# Reading the interface of a minibinder for a gamma-glutamylcyclotransferase family protein

The target is a gamma-glutamylcyclotransferase family protein from Thermoactinomycetaceae, or possibly one domain of it. Its site consists mostly of loops, with a few helix and strand residues, and mixes aromatic, polar and charged side chains.

Target sequence: MNLFVYGSLRKGMKYHHLLQGAKLITLSAWIRGLLYDTRQGYPGLTPGNGHVIGEIYHINKQILKRVDQLEDYYGPQDPRNLYERNELYVNTKEYGKIRSFVYTYKMEQWLKQKGIYITEGDWVQYMTKG

Starting binder, 76 residues with three helices: MKTPEERLRDLLDFARRKFGEAMEILRAAEGISPETRELISVILDDLAKAKREDEGSLETAFAYKRAAKTIRHRLQ

In silico complex, binder last:
């Protein structure tokens, strides 16, 4: 199973340790979408015409369970979810498109009204330039 | 089979419980940075505003969930 990470799970970010045991596939991945700072120390990703920079890791079911717990994901389209988890094709520098899990924020309107749009789509760059 | 109103009530109950769990983490926390205190204050004010407008709304349920996630993310 492959996981695309773009926020607090990225290398050097607070929760990267949850990927312990995963195999790094690439540090150079991106998906079409819009990245927002939620202003609470973590990002949200929504559909849209921008691009979002991230990384891909090959993971097992135990790692996926830990990440689901971090993201408060209870299953497909569960009304309790703050994020949805979908399997999407992710672009890579080295390997073309790789089908990977991606977490997307459910309350898009809230992010547009209350979040800060990150035009470069790169959470690590955004957090280190501050 | 639950009605839309019953489903919303269940979601609100769940969201309040998650928020309560997060508040226990906050109450037990020590050495909270000024930046973290400000972020938590902002999200708690946002929740209070949503409750004043409509305590039983879907928007308020999500405000509880956001507050709970922010507290856990900052303090764990």
């Amino acid at each position: 199973m492959n996981l695309f990470v773009y926020g607090s799970l990225r290398k050097g970010m607070k929760y990267h340790h949850l990927l312990q045991g995963a195999k790094l596939i690439t540090l150079s991945a991106w998906i079409r979408g819009l990245l927002y700072d939620t202003r609470q120390g973590y990002p949200g990703l929504t559909p849209g015409n921008g691009h979002v920079i991230g990384e891909i890791y090959h993971i097992n079911k135990q790692i996926l369970k830990r990440v689901d717990q971090l993201e408060d994901y209870y299953g497909p389209q569960d009304p309790r979810n703050l994020y949805e988890r979908n399997e999407l094709y992710v672009n890579t520098k080295e390997y073309g498109k790789i089908r990977s899990f991606v977490y997307t924020y459910k309350m898009e309107q809230w992010l547009k009204q209350k979040g800060i749009y990150i035009t470069e789509g790169d959470w690590v760059q955004y957090m280190t330039k501050g | 089979m639950k009605t839309p109103e019953e489903r919303l009530r269940d979601l609100l109950d769940f969201a309040r419980r998650k928020f309560g769990e997060a508040m226990e983490i906050l109450r037990a926390a020590e050495g909270i940075s000024p930046e973290t205190r400000e972020l938590i204050s902002v999200i708690l004010d946002d929740l209070a505003k949503a409750k004043r407008e409509d305590e039983g709304s879907l928007e308020t349920a999500f405000a509880y969930k956001r507050a709970a996630k922010t507290i856990r993310h900052r303090l764990q």

Every structure and outcome here is computed, and binding has not been measured. Each round mutates the incumbent, the best design so far, and its mutations carry forward only if the variant ranks higher.

## Helix 3 and the neighbouring helix 1

Problem: How does F14Y/R74G, changing helices 1 and 3, compare with the starting design?

Solution: It ranks far lower and is discarded. In the starting binder, Phe14 rests against target Tyr74 and Arg80, while Arg74 makes a backbone hydrogen bond to target Lys14. The variant cannot be placed reliably on the target. Glycine may loosen the helix end, or the added hydroxyl may fit poorly, but the two effects cannot be separated.

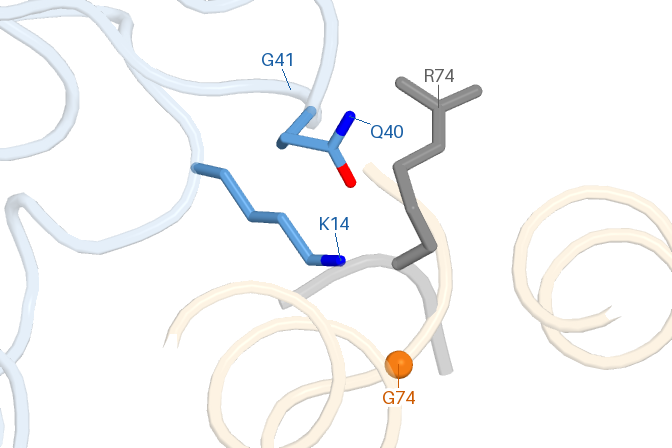
R74G near target Lys14, Gln40 and Gly41, with the old side chain in gray, the new residue in orange and target residues in blue. The close-ups each come from a single predicted structure, whose polar contacts are dashed; some don't hold up in repeat predictions, and the text doesn't count them.

Problem: What does K65I do in helix 3?

Solution: Predicted affinity rises, and the variant becomes the incumbent. Binder Lys65 lies against target Arg80 and hydrogen-bonds to the backbone of Pro79 and Arg80; isoleucine instead meets target Leu82. A nonpolar pairing may be worth more here than polar bonds that compete with water. Elsewhere, binder Lys69 gains a salt bridge to target Asp72, while binder Thr70 and Arg74 lose hydrogen bonds.

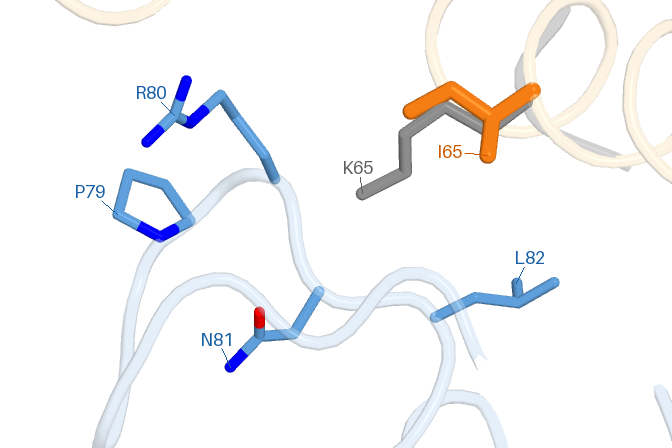
K65I beside target Pro79, Arg80 and Leu82.

## Helices 2 and 3 against the target loops

Problem: How does I43Y in helix 2 fare?

Solution: It is predicted to be strongly deleterious, so Ile43 stays. Tyrosine keeps the isoleucine's contact with target Gln40, reaches Trp110 and hydrogen-bonds to the backbone of Thr38. However, binder His73 loses its backbone hydrogen bond to target Tyr15. The large ring may shift the binder at a cost that the added contacts do not repay.

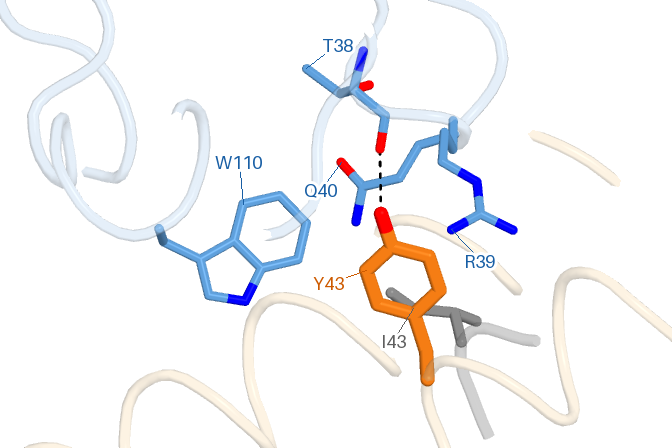
I43Y among target Thr38, Gln40 and Trp110.

Problem: What follows from L39I, also in helix 2?

Solution: The rank is about the same, and Leu39 stays. Both isomers lie against target Gln40, so moving the side chain's branch point appears to matter little.

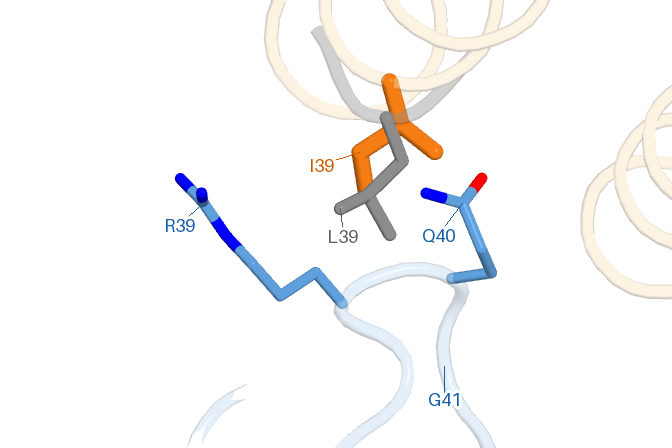
L39I near target Arg39, Gln40 and Gly41.

Problem: Where does R72Y in helix 3 rank?

Solution: It is about level with the incumbent and is not kept. Binder Arg72 forms a salt bridge with target Asp72, whereas tyrosine finds no lasting partner. The bridge may contribute little, or a new contact between binder Phe62 and target Leu82 may offset its loss.

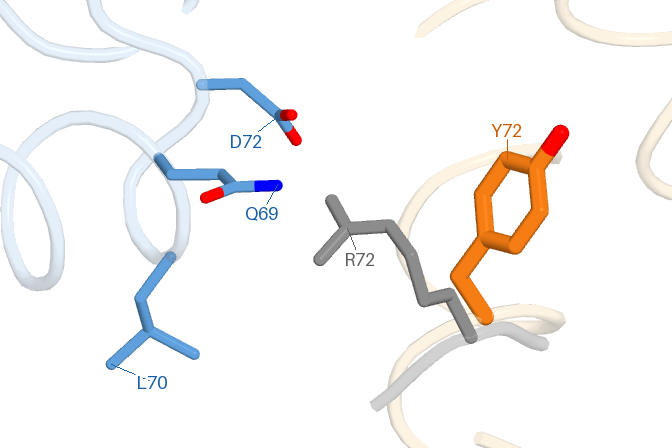
R72Y with target Gln69, Leu70 and Asp72.

Problem: What is the effect of I65Y in helix 3?

Solution: Predicted affinity falls sharply, and Ile65 is retained. Isoleucine sits against target Leu82, but tyrosine yields no dependable arrangement of the complex. Together with the lysine result, this suggests that the position suits a compact nonpolar group and has little room for a ring.

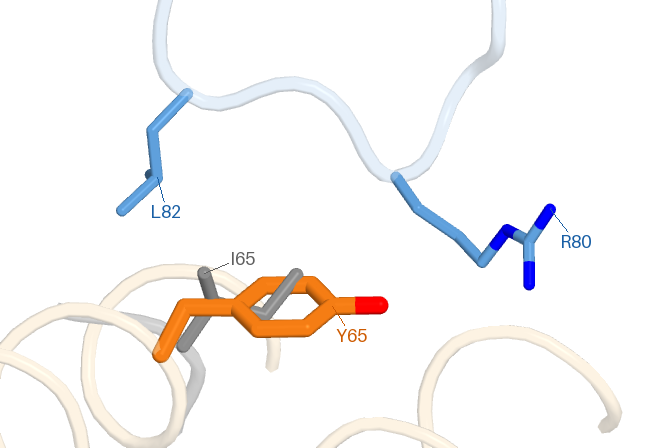
I65Y next to target Arg80 and Leu82.

Problem: How does the design respond to K69E in helix 3?

Solution: The variant is far inferior by the score and is dropped. Binder Lys69 lies along target Tyr42 and Leu82, donates a hydrogen bond to the Leu70 backbone and pairs with Asp72. With glutamate, the binder's placement becomes uncertain. A carboxylate cannot donate that bond and is probably repelled by target Glu71 and Asp72.

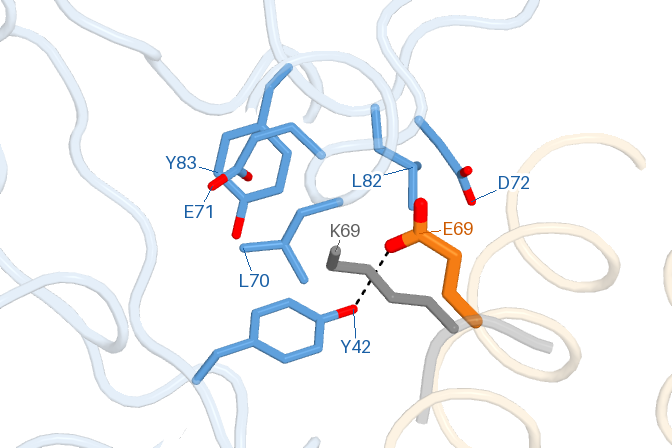
K69E amid target Tyr42, Leu70, Glu71, Asp72 and Leu82.

Problem: What happens with I43P in helix 2?

Solution: It is predicted to be neutral and is not adopted. Proline preserves the contact with target Gln40, which binder Val42 now also touches. Binder Thr70 regains its hydrogen bond to target Tyr42, while binder Lys69 loses its salt bridge and His73 its backbone bond to target Lys14. Proline usually strains a helix, but no net penalty shows here.

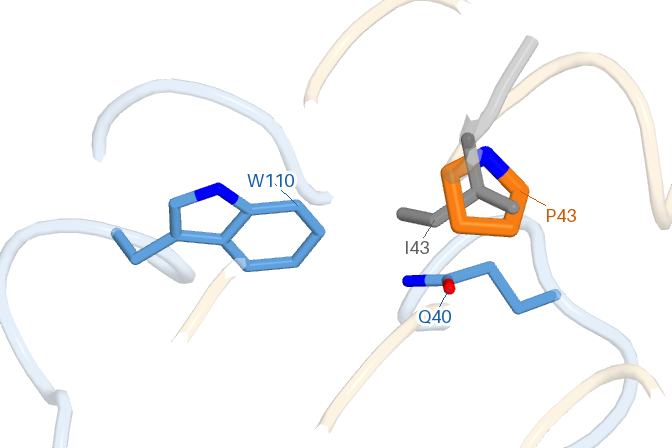
I43P with target Gln40 and Trp110.

Problem: How does K69Q in helix 3 compare with the incumbent?

Solution: It ranks lower, so Lys69 remains. Glutamine touches target Leu82 and hydrogen-bonds to Tyr42, but lacks the lysine's links to the Leu70 backbone and Asp72. An uncharged residue costs less than an acidic one, which suggests that this patch prefers positive charge.

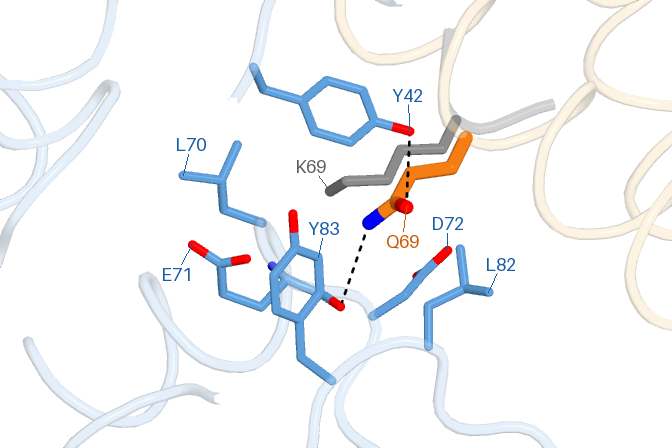
K69Q among target Tyr42, Leu70, Asp72 and Leu82.

Problem: What does I43T do in helix 2?

Solution: Predicted affinity is essentially unchanged, and the incumbent stands. Threonine replaces packing against target Gln40 with a hydrogen bond to it, and binder Arg74 recovers its backbone bond to target Lys14. Glutamine offers both methylene groups and an amide, which may explain why either partner serves.

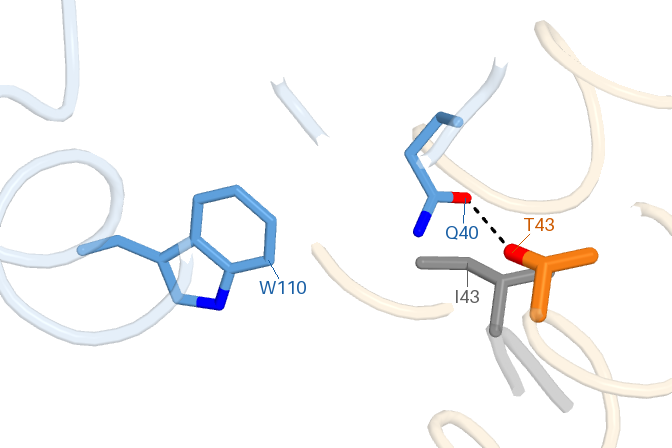
I43T near target Gln40 and Trp110.

## Along helix 3

Problem: How does L75E, at the end of helix 3, fare?

Solution: It is predicted to be deleterious and is set aside. Neither side chain holds a lasting contact with the target. Binder Lys69 loses its bridge to target Asp72, but the same loss accompanies the neutral I43P, so the contacts leave this result unexplained.

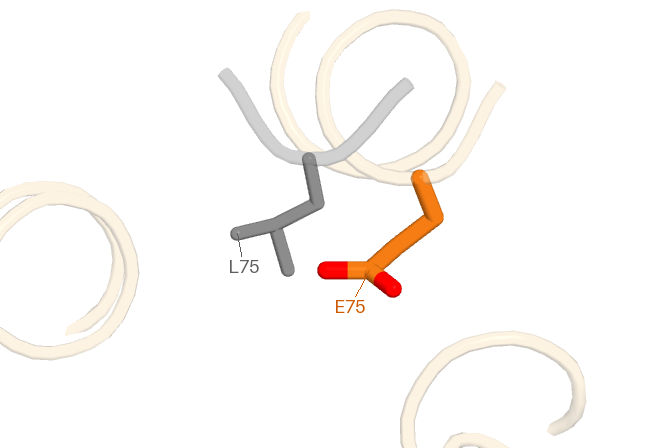
L75E, with no target residue near enough to be drawn.

Problem: What is the outcome of F62V, earlier in the same helix?

Solution: The rank hardly moves, and Phe62 stays. Its ring rests on target Lys106 and Met107, whereas valine only grazes Leu82 and Met107. New contacts may compensate: binder Leu11 meets target Pro79, and binder Asp46 hydrogen-bonds to target Trp110.

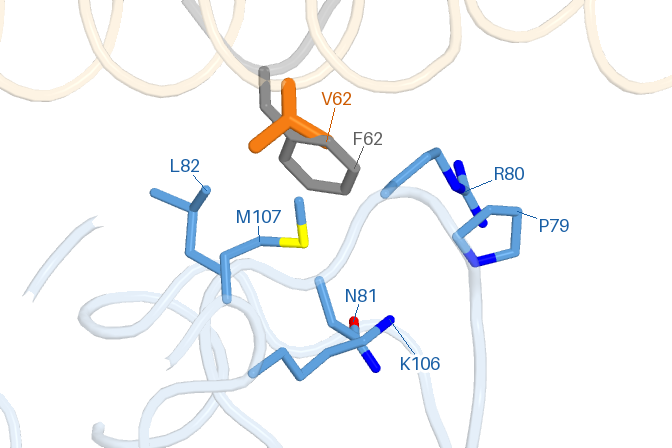
F62V beside target Leu82, Lys106 and Met107.

Problem: Where does R74H, near the end of helix 3, rank?

Solution: It is superior by the score and carries forward. Binder Arg74 only brushes target Lys14, Gln40 and Gly41, while histidine hydrogen-bonds to the Gln40 backbone. The shorter polar side chain seems better matched to that distance. Binder Phe62 also gains contact with target Leu82, and the improvement comes although binder Lys69 loses its bridge to target Asp72.

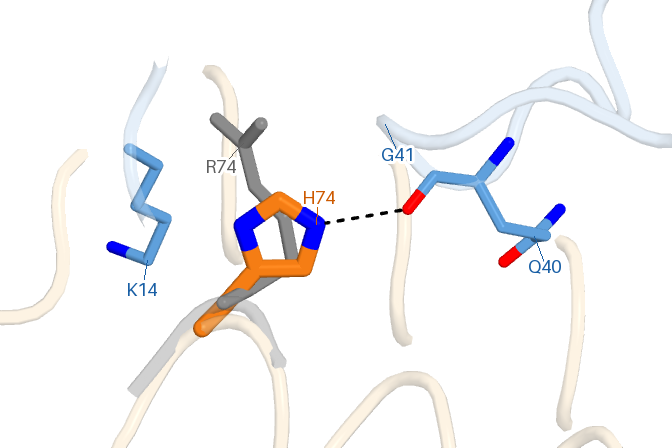
R74H with target Lys14, Gln40 and Gly41.

## Helix 2 and the Gln40 loop

Problem: What follows from L39H in helix 2?

Solution: It is predicted to be beneficial and joins the incumbent. Like leucine, histidine lies against target Gln40, but its polar ring may suit this loop better than either aliphatic isomer. The gain could also be indirect, since binder Lys69 now pairs with target Glu71 and binder Thr70 hydrogen-bonds to target Tyr42.

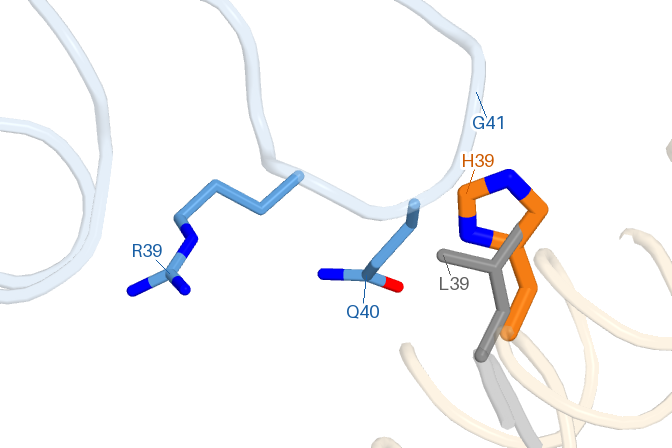
L39H beside target Arg39, Gln40 and Gly41.

Problem: How does I43A/K49E, with both mutations in helix 2, fare?

Solution: The pair ranks higher, and both are kept. Alanine maintains the contact with target Gln40. Binder Lys49 has no regular partner, whereas Glu49 forms a salt bridge with target Lys114. Binder Val42 also settles against target Arg39 and Gln40, and binder Asp46 hydrogen-bonds to target Trp110. Reduced bulk and complementary charge may both help seat the helix, but this round isolates neither.

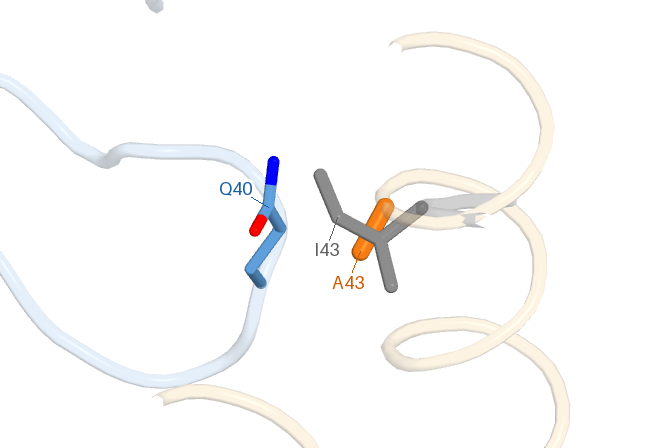
I43A next to target Gln40.

Problem: What does A43G do in helix 2?

Solution: It is predicted to be neutral, leaving Ala43 in place. Alanine's contact with target Gln40 all but disappears with glycine. Only tyrosine is penalized among the residues tried here, so avoiding bulk seems to matter more than making a particular contact.

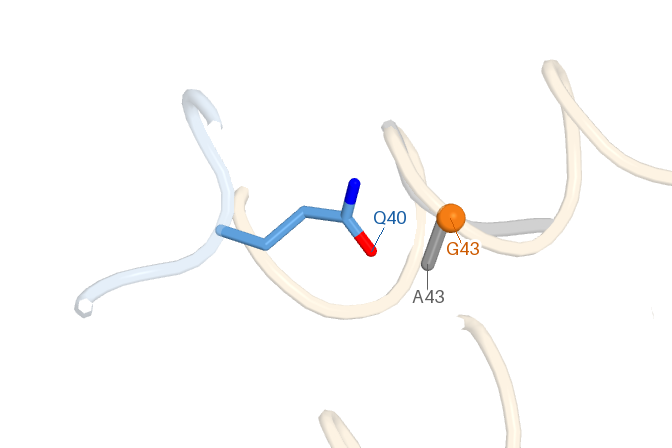
A43G with target Gln40.

## Contacts from helices 1 and 3

Problem: How does F14H/K18L in helix 1 compare with the incumbent?

Solution: The two rank about equally, and neither mutation is kept. Histidine lies against target Tyr74 and Arg80 as phenylalanine does, suggesting that another flat ring can serve. Binder Lys18 only skims target Tyr74, so little appears to be lost when leucine makes no lasting contact.

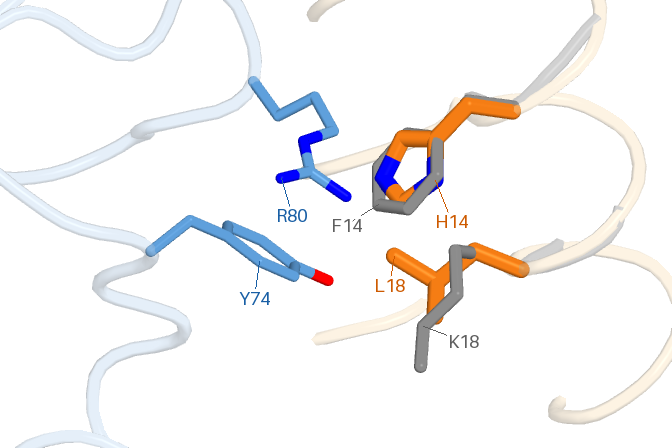
F14H/K18L near target Tyr74 and Arg80.

Problem: What is the effect of H74N in helix 3?

Solution: Predicted affinity holds about steady, and His74 stays. Asparagine also hydrogen-bonds to the backbone of target Gln40, supporting the idea that a compact donor suits this position. Binder His39 loses a hydrogen bond to the backbone of target Arg39 without evident net cost.

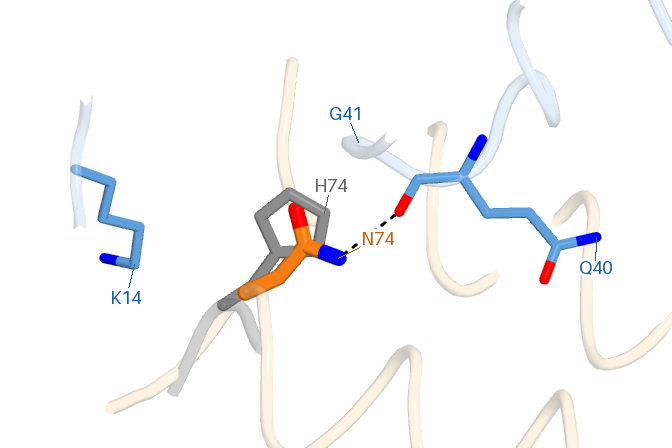
H74N beside target Lys14, Gln40 and Gly41.

Problem: What happens with F14E/K69L, in helices 1 and 3?

Solution: The variant ranks far lower and is rejected. Binder Glu14 keeps the contact with target Arg80 but loses Tyr74. Binder Leu69 touches only target Tyr42, giving up Leu82, Tyr83, the Leu70 backbone and the Glu71 salt bridge. New bonds from binder Lys18 to target Asp72 and Tyr74 do not make up the difference. Earlier rounds make losing Lys69 a likely cause, although F14E may contribute.

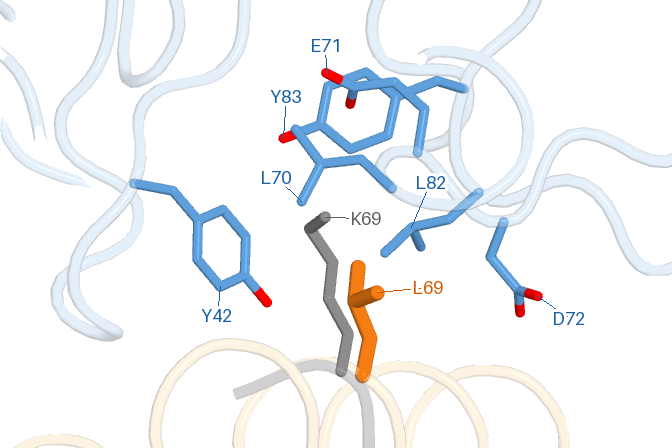
K69L amid target Tyr42, Leu70, Glu71, Leu82 and Tyr83.

## The whole interface

The best design of the series carries L39H/I43A/K49E/K65I/R74H. It ranks far higher than the start, and its interface is predicted with confidence.

Final sequence: MKTPEERLRDLLDFARRKFGEAMEILRAAEGISPETREHISVALDDLAEAKREDEGSLETAFAYIRAAKTIRHHLQ

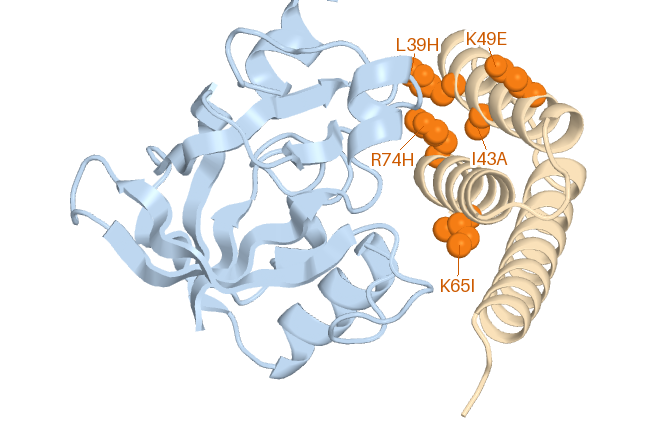
The final complex, with the target in pale blue, the binder in pale orange and side chains that differ from the start as orange spheres.

On binder helix 3, the predictions favor lysine at 69, whose carbon chain lies on target Tyr42, Leu82 and Tyr83 while its charged tip reaches the Leu70 backbone and a neighbouring acid. They also favor a compact nonpolar residue at 65, against target Leu82, and a short hydrogen-bond donor at 74, histidine or asparagine, for the target Gln40 backbone. Binder Thr70 and His73 contact target Tyr42, but no round tests them.

On binder helix 2, the predictions favor histidine at 39 and the combination of a small residue at 43 with glutamate at 49, opposite target Lys114. Binder positions 62 and 72 tolerate the replacements tried, and phenylalanine or histidine at 14 keeps helix 1 against target Tyr74 and Arg80. The choices to avoid, by these predictions, are tyrosine at 43 or 65, loss of the lysine at 69, glutamate at 75 and the F14Y/R74G pair.